A minibinder against an Allokutzneria flavodoxin domain-containing protein

The binder covered a surface made of two target helices and their neighbouring loops, where exposed tryptophans and leucines lay among polar side chains. The target was a flavodoxin domain-containing protein from Allokutzneria, and the binder was a helical protein of 94 residues. All structures and binding outcomes here were computed, not measured.

Target sequence: MRALVLDCTLDGSEHAVCSDLRSWGVSVDCLPATDVPVSVEEYSVLVVLTPSWLGQPSRLAQRVLSRLPGANRTTVAGVVALNELTEGQWMRTTLSWHLWNLGYTVPVRPTAAYFVRTAIQARRNRTLTATG

Starting binder sequence: NRKRLIKLLKMLRKNLKKAIKFIKKMLGGGDDDDFDIDDFDFDGEDDFFEFFAKAMKSKNPDKPGIEQEFLQKMLEGAEQQLNAVEAILAQLEQ

Backbone model:
Amino acid sequence: MRALVLDCTLDGSEHAVCSDLRSWGVSVDCLPATDVPVSVEEYSVLVVLTPSWLGQPSRLAQRVLSRLPGANRTTVAGVVALNELTEGQWMRTTLSWHLWNLGYTVPVRPTAAYFVRTAIQARRNRTLTATG
Amino acid sequence: NRKRLIKLLKMLRKNLKKAIKFIKKMLGGGDDDDFDIDDFDFDGEDDFFEFFAKAMKSKNPDKPGIEQEFLQKMLEGAEQQLNAVEAILAQLEQ
Repeated sequence: MRALVLDCTLDGSEHAVCSDLRSWGVSVDCLPATDVPVSVEEYSVLVVLTPSWLGQPSRLAQRVLSRLPGANRTTVAGVVALNELTEGQWMRTTLSWHLWNLGYTVPVRPTAAYFVRTAIQARRNRTLTATG
Repeated sequence: NRKRLIKLLKMLRKNLKKAIKFIKKMLGGGDDDDFDIDDFDFDGEDDFFEFFAKAMKSKNPDKPGIEQEFLQKMLEGAEQQLNAVEAILAQLEQ
């Protein structure tokens, strides 16, 4: 299982979501989000890591999210917010709907455990439906 | 600084109120074809309320009722965010 973490903070540090995913045995590419990749199909998990302020993601995160390629429900995608002092449900739900509409599967919560479990389930569903 | 923060919070409050009205209209069976992105005050193409507007115009038939689940959670989140913004404004404008 491979994960891509697009780091929109650009602070050069490794973030907890990367180490948490690795603790689940996931091969993780934590990359600065300077460019949106042309394809994410090789990844089972896609994370957009953004600072947030007053329920707003960064402009870089918004640009990355607006330019993501479409998917076929086999890649699980979500947004991880940093520095949120208030509940980020408004931001997370809006962006989750955007990801869903692009064809990503969205986990119930943006945690390593939910990313991994949701990705395993999405792969199983693809295998079960490949014969029909 | 403080003056710029108040200006930003007032814009955010205004946009959140508009978003909440629209979400409630959609939950009540309103027509999303009447949605106009120009109804929001925002600074540019990558503004988060532009994301909200695009998401509201998208239609995805994969799961009936999933739109209602997202809308209900969006409403709860938007009302919580509006309350937080109003509380901060009240402190800053005392």

At the start, the binder's first helix lay against target W53, L54 and W90. Its second helix set F48 and F51 against both target helices, and its third ran along target Q89 to W100. Each design was made from, and compared with, the best one so far, called the working design. Residues belong to the binder unless marked as the target's.

1. With D43->M + G77->W, predicted binding suffered badly. Loop residue D43 had made no lasting contact, while G77 in the third helix had grazed target Q89 and W90. The variant could not be placed reliably. Tryptophan may have been too bulky for so close an approach, though the two substitutions were not separated.

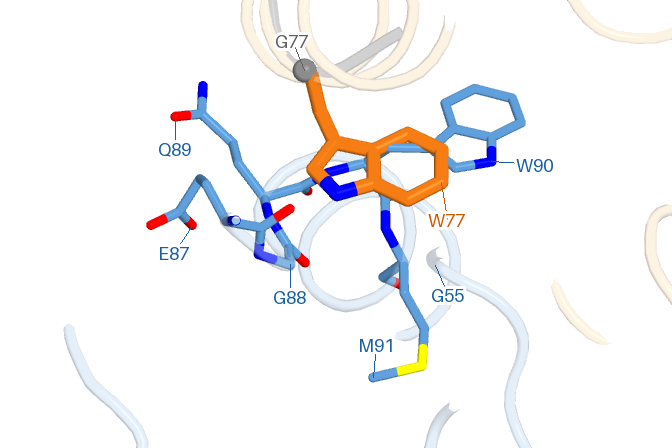
G77->W laid onto the earlier pose, with the old residue in gray, the new in orange and target residues, including Q89 and W90, in blue. Throughout, dashed lines are the polar contacts of just the one model drawn; only those that persist from model to model count as bonds in the text.

2. The outcome of E67->R + Q81->E was no real change in predicted binding. In the third helix, R67 rested on target W97 as the glutamate had. E81 kept the glutamine's contact with target W90, reached target L54, and hydrogen bonded to target T86 and the backbone of target G55. These added contacts brought the pair no net benefit, and it was not kept.

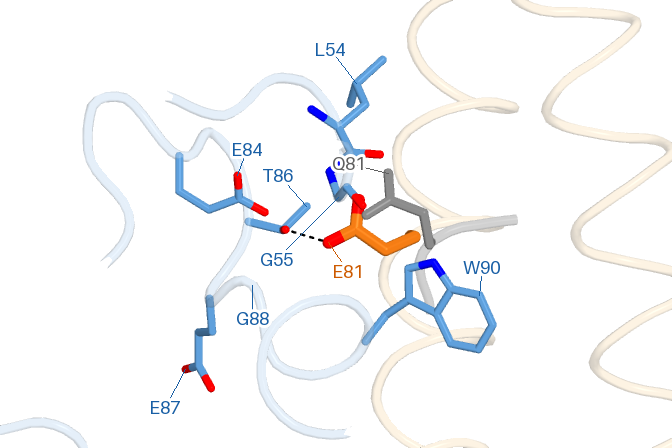
Q81->E beside target L54, G55, T86 and W90.

3. Swapping in F51->S + I66->L left a much weaker predicted binder, with no dependable placement. F51 had nestled among target Q62, L65, S66, L95 and H98, and I66 had touched target W100. Serine is too small and polar to fill a phenylalanine's place, which made it the likelier cause, although the leucine could have contributed.

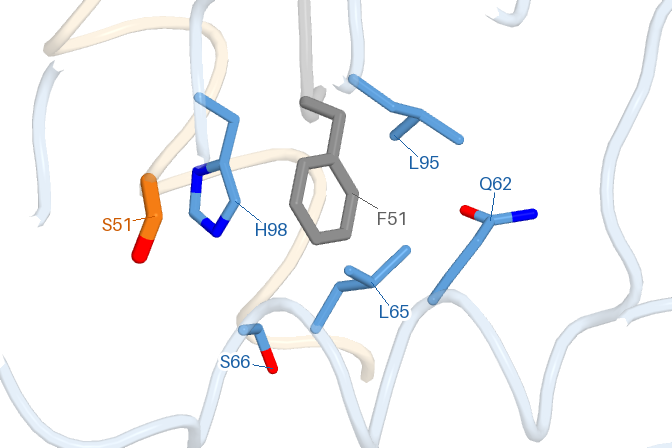
F51->S laid onto the earlier pose, among target Q62, L65, S66, L95 and H98.

4. The modelled complex bearing E67->H was likely looser than that of the working design. Glutamate had lain against target W97, whereas histidine found no steady partner, and Q81 also lost touch with target W90. The ring may have followed the tryptophan's surface less readily than the flexible glutamate in this setting.

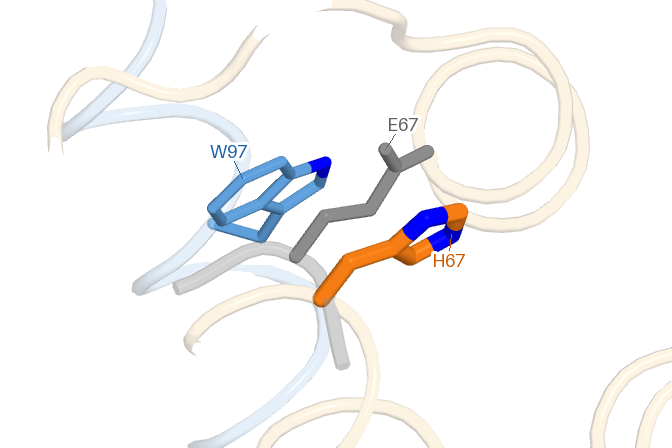
E67->H next to target W97.

5. G77->F came out far behind the working design in the predictions. Glycine had just brushed target Q89 and W90, and with phenylalanine there the binder had no reliable pose. This single substitution echoed design 1 and suggested that the third helix passed too close to the target to admit an aromatic ring here.

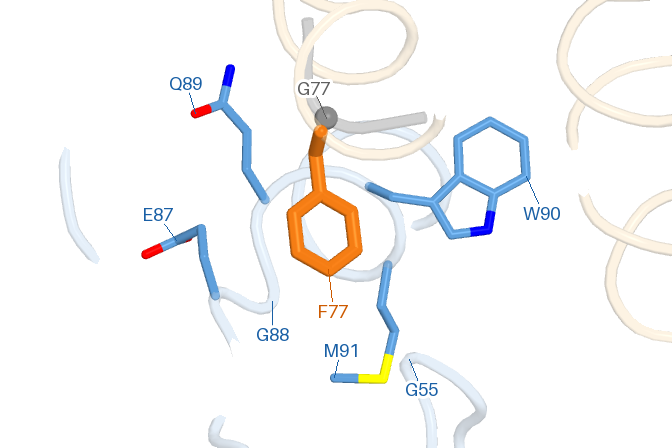
G77->F laid onto the earlier pose, near target G88, Q89 and W90.

6. D47->L + N60->Y was expected to weaken binding. L47 packed against target Q62 and made a backbone hydrogen bond to it, where aspartate had hardly reached. Y60 settled on target W97, replacing faint contacts with target R73, W100 and N101. However, the salt bridge from D62 to target R73 disappeared, as did the contacts of L9 with target L54 and I66 with target W100. These losses may have outweighed the gains.

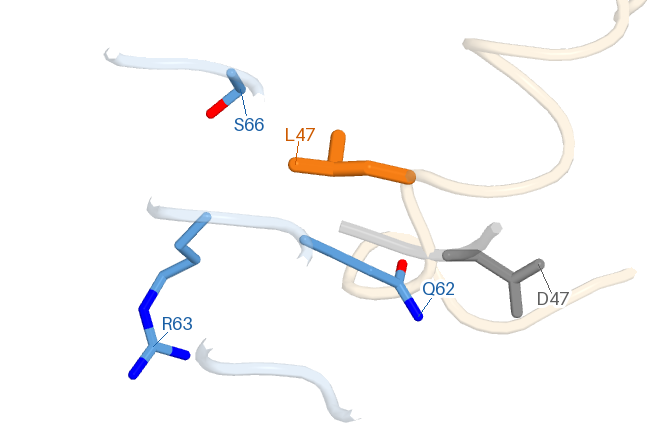
D47->L beside target Q62, R63 and S66.

7. With L16->Y + D46->G, predicted binding improved. In the first helix, Y16 preserved the leucine's packing on target W90 and added hydrogen bonds to target Q56 and the backbone of target L54. G46 gave up the aspartate's salt bridge to target R63 and its backbone hydrogen bond to target Q62. Elsewhere, L12 gained target W53 and Q56, and the E45 backbone bonded to target R59. A ring tipped with a hydroxyl plausibly suited this partly polar site, but neither substitution was isolated. Both entered the working design.

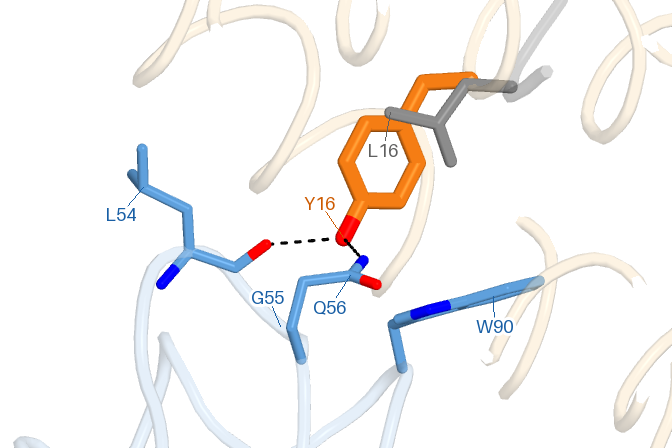
L16->Y among target L54, G55, Q56 and W90.

8. The outcome of L9->F + F51->K was a large loss of predicted binding. F9 packed against target W53 and L54, which leucine had only skimmed. K51 retained target Q62 but lost the phenylalanine's contacts with target L65, L95 and H98. As in design 3, a polar replacement probably served this largely hydrophobic patch poorly, though again it came with another substitution.

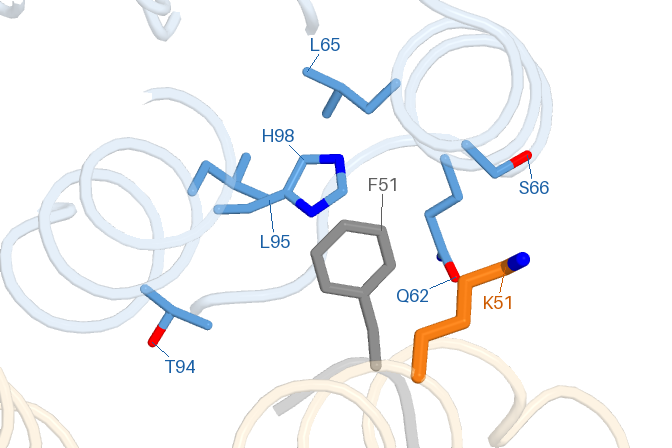
F51->K among target Q62, L65, L95 and H98.

9. Swapping in Q81->E gave a stronger predicted binder. Glutamine had by now been hydrogen bonding to the backbones of target G55 and E87. Glutamate kept the first bond, exchanged the second for one to target T86, and stayed on target L54 while leaving target W90. Its carboxylate may have been a better acceptor for this loop. The substitution was carried forward. Its lack of benefit in design 2 could have reflected either R67 or the absence of Y16 and G46.

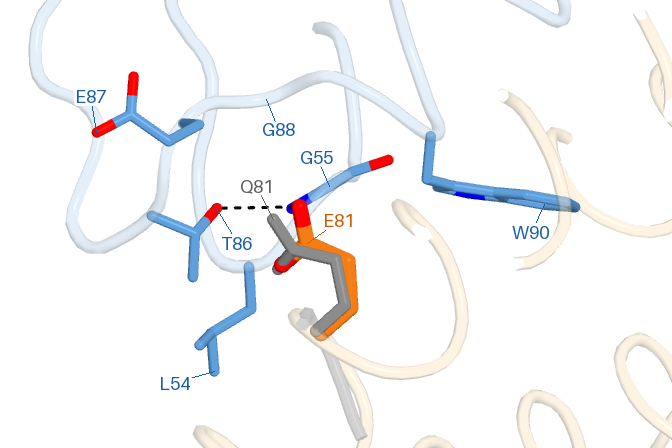
Q81->E beside target L54, G55, T86 and E87.

10. The modelled complex bearing A19->L + E81->G was likely far looser than that of the working design. L19 reached target W90, where alanine had made no steady contact. G81 lost the glutamate's packing and its hydrogen bonds to target G55 and T86, and Y16 lost its bond to target Q56. Removal of these polar links was a plausible cause, but the leucine may have shared the blame.

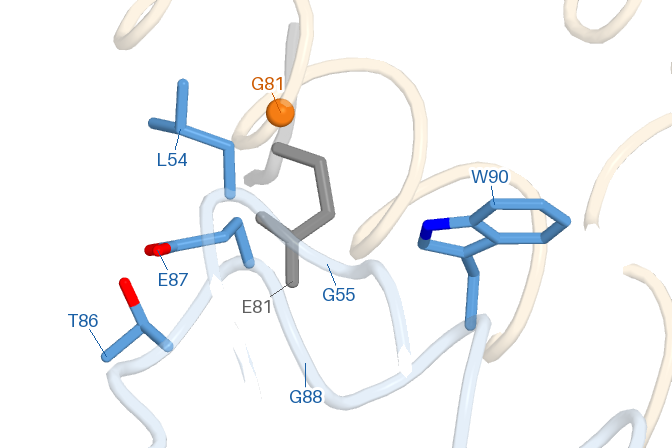
E81->G beside target L54, G55, T86 and E87.

11. L12->E + N60->S came out far behind in predicted binding. L12 had packed against target W53, L54 and Q56, while E12 formed a salt bridge with target R117 in a different pose. S60 lost the asparagine's glancing contacts. A charge probably fitted poorly against the hydrophobic part of the original site, although the shift could not be assigned to one substitution.

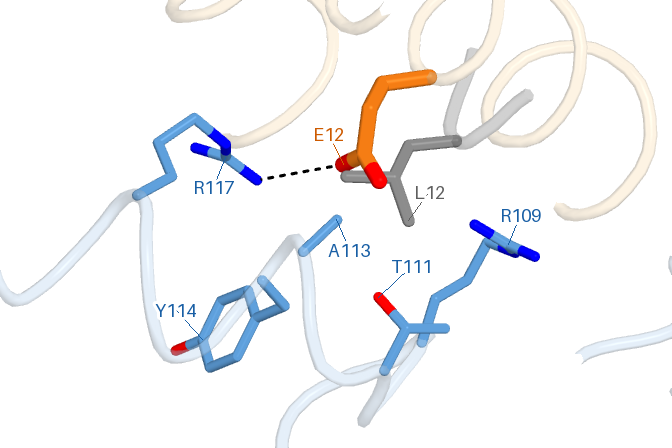
L12->E with the old binder laid onto the new pose, near target R109, Y114 and R117.

12. K73->Y was expected to leave binding as it was. The backbone hydrogen bond to target Q89 survived, as it required no particular side chain. The lysine's packing on target T93 and the bond from E76 to target Q89 both vanished, suggesting that neither was essential. The working design kept K73.

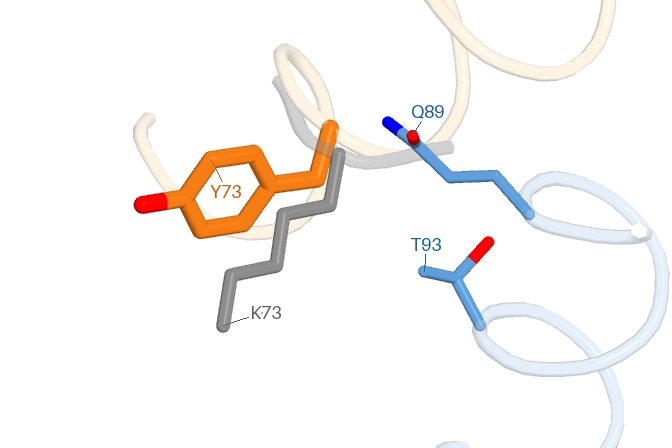
K73->Y beside target Q89 and T93.

13. With L12->M + E67->H, predicted binding was essentially unaffected. Methionine, hydrophobic like leucine, covered the same target W53, L54 and Q56, while K63 slipped off target W100. H67 stayed on target W97 this time, so its effect in design 4 seemed to depend on the surrounding sequence. Neither substitution was kept.

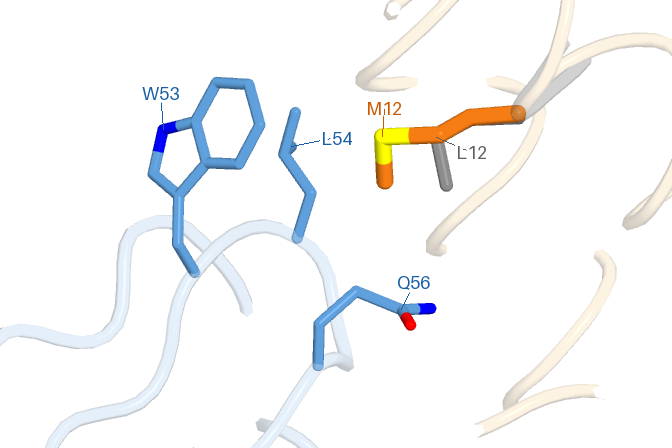
L12->M against target W53, L54 and Q56.

14. The outcome of I88->L was no real change in computed binding. Late in the third helix, both side chains rested on target L54. That contact apparently accepted either branching pattern in a hydrophobic residue of this size, and I88 stayed.

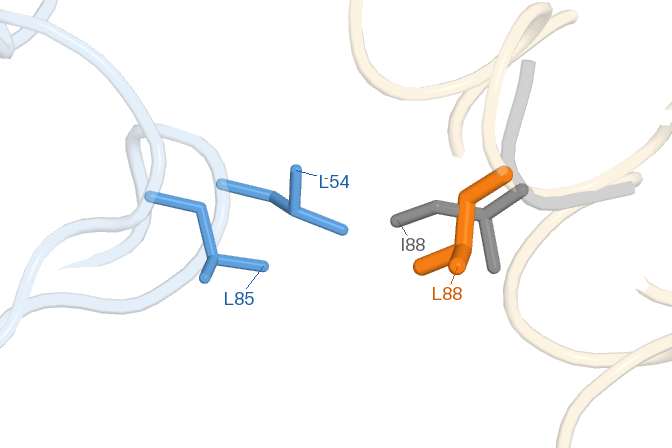
I88->L near target L54 and L85.

15. Swapping in F48->L left a binder predicted to be about as good. Leucine held on to target P57, W90, M91, T94 and L95, lost target Q62, and added a backbone hydrogen bond to target Q56. This pocket seemed to accept aliphatic bulk in place of an aromatic ring. The working design retained F48.

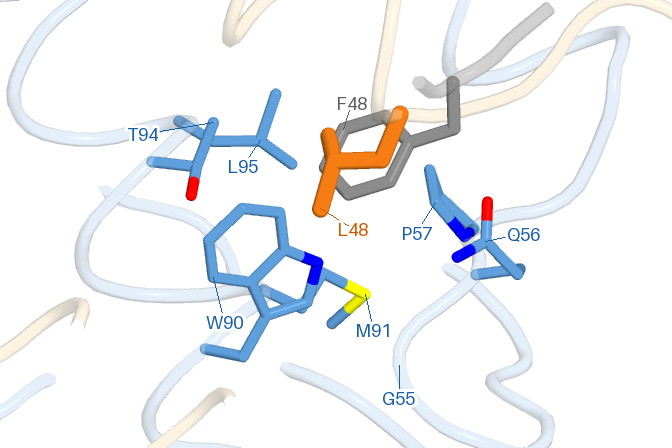
F48->L among target Q56, P57, W90, M91, T94 and L95.

16. The modelled complex bearing F52->Y + K63->A was likely looser than that of the working design. Y52 in the second helix still lay on target W90 and T94, and A63 still touched target W100. The contacts did not explain the decline. A partly buried hydroxyl or a shortened loop side chain might each have carried a cost.

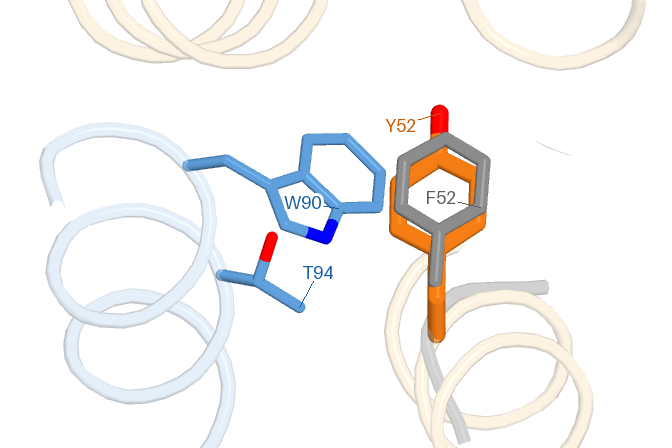
F52->Y against target W90 and T94.

17. A19->R came out behind the working design in the predictions. Unlike alanine, arginine extended from the first helix to target W90. F49 and F52 both lost that tryptophan, and F52 also lost target T94. The long side chain may have displaced better packing, for which new contacts with target W97 and W100 did not compensate.

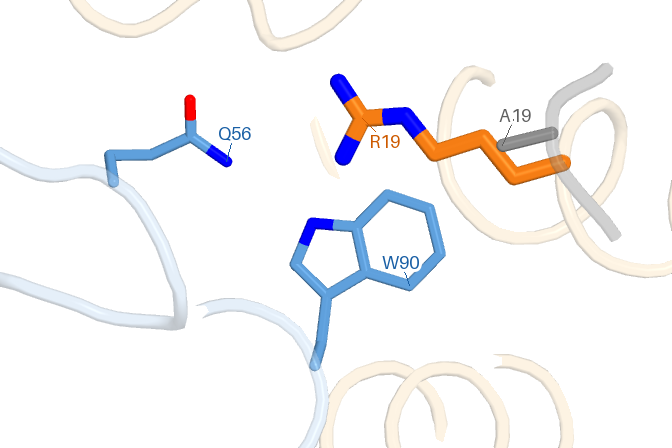
A19->R near target Q56 and W90.

18. D62->K was expected to leave binding much the same. Although D62 had paired with target R73 in the starting design, it had no steady partner in the working design, and lysine found none either. That probably explained why reversing this loop charge mattered so little. D62 was retained.

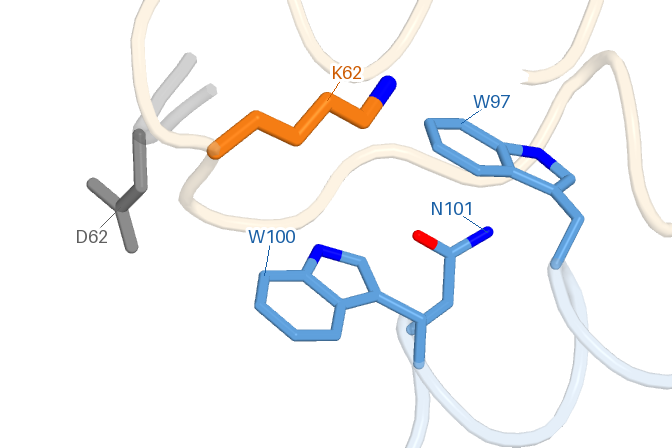
D62->K with target W97, W100 and N101.

The best design overall was design 9, carrying L16->Y + D46->G + Q81->E. It was predicted to bind far better than the starting design, and its interface was modelled with confidence.

Final binder sequence: NRKRLIKLLKMLRKNYKKAIKFIKKMLGGGDDDDFDIDDFDFDGEGDFFEFFAKAMKSKNPDKPGIEQEFLQKMLEGAEQELNAVEAILAQLEQ

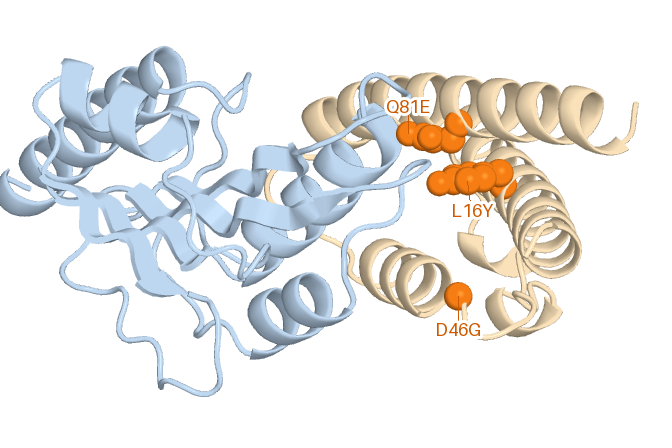
The whole final complex, with the target in pale blue, the binder in pale orange and the side chains that differ from the start as orange spheres.

For this target, the predictions favored hydrophobic packing with hydrogen bonds at its edge. F48, F49 and F52 gathered around target W90, F51 covered target L65, L95 and H98, and L12 lay on target W53 and L54. Leucine served equally at positions 48 and 88, and methionine was tolerated at 12 in a paired substitution. For the polar edge, the predictions favored glutamate at 81, facing target G55 and T86, in a binder that also had glycine at 46 and tyrosine at 16, the latter bonding to target L54 and Q56.

The predictions also favored keeping G77 and A19 small. The clearest things to avoid were an aromatic ring at 77 and arginine at 19, with histidine at 67 a risk that seemed to depend on context. Serine or lysine at 51, glutamate at 12, glycine at 81 and tyrosine at 52 also appeared in weaker predicted binders, though each came with a second substitution. Positions 62 and 73 tolerated the replacements tried, and new contacts offered no predicted benefit when they came with a loss of the packing made by F51 or F52.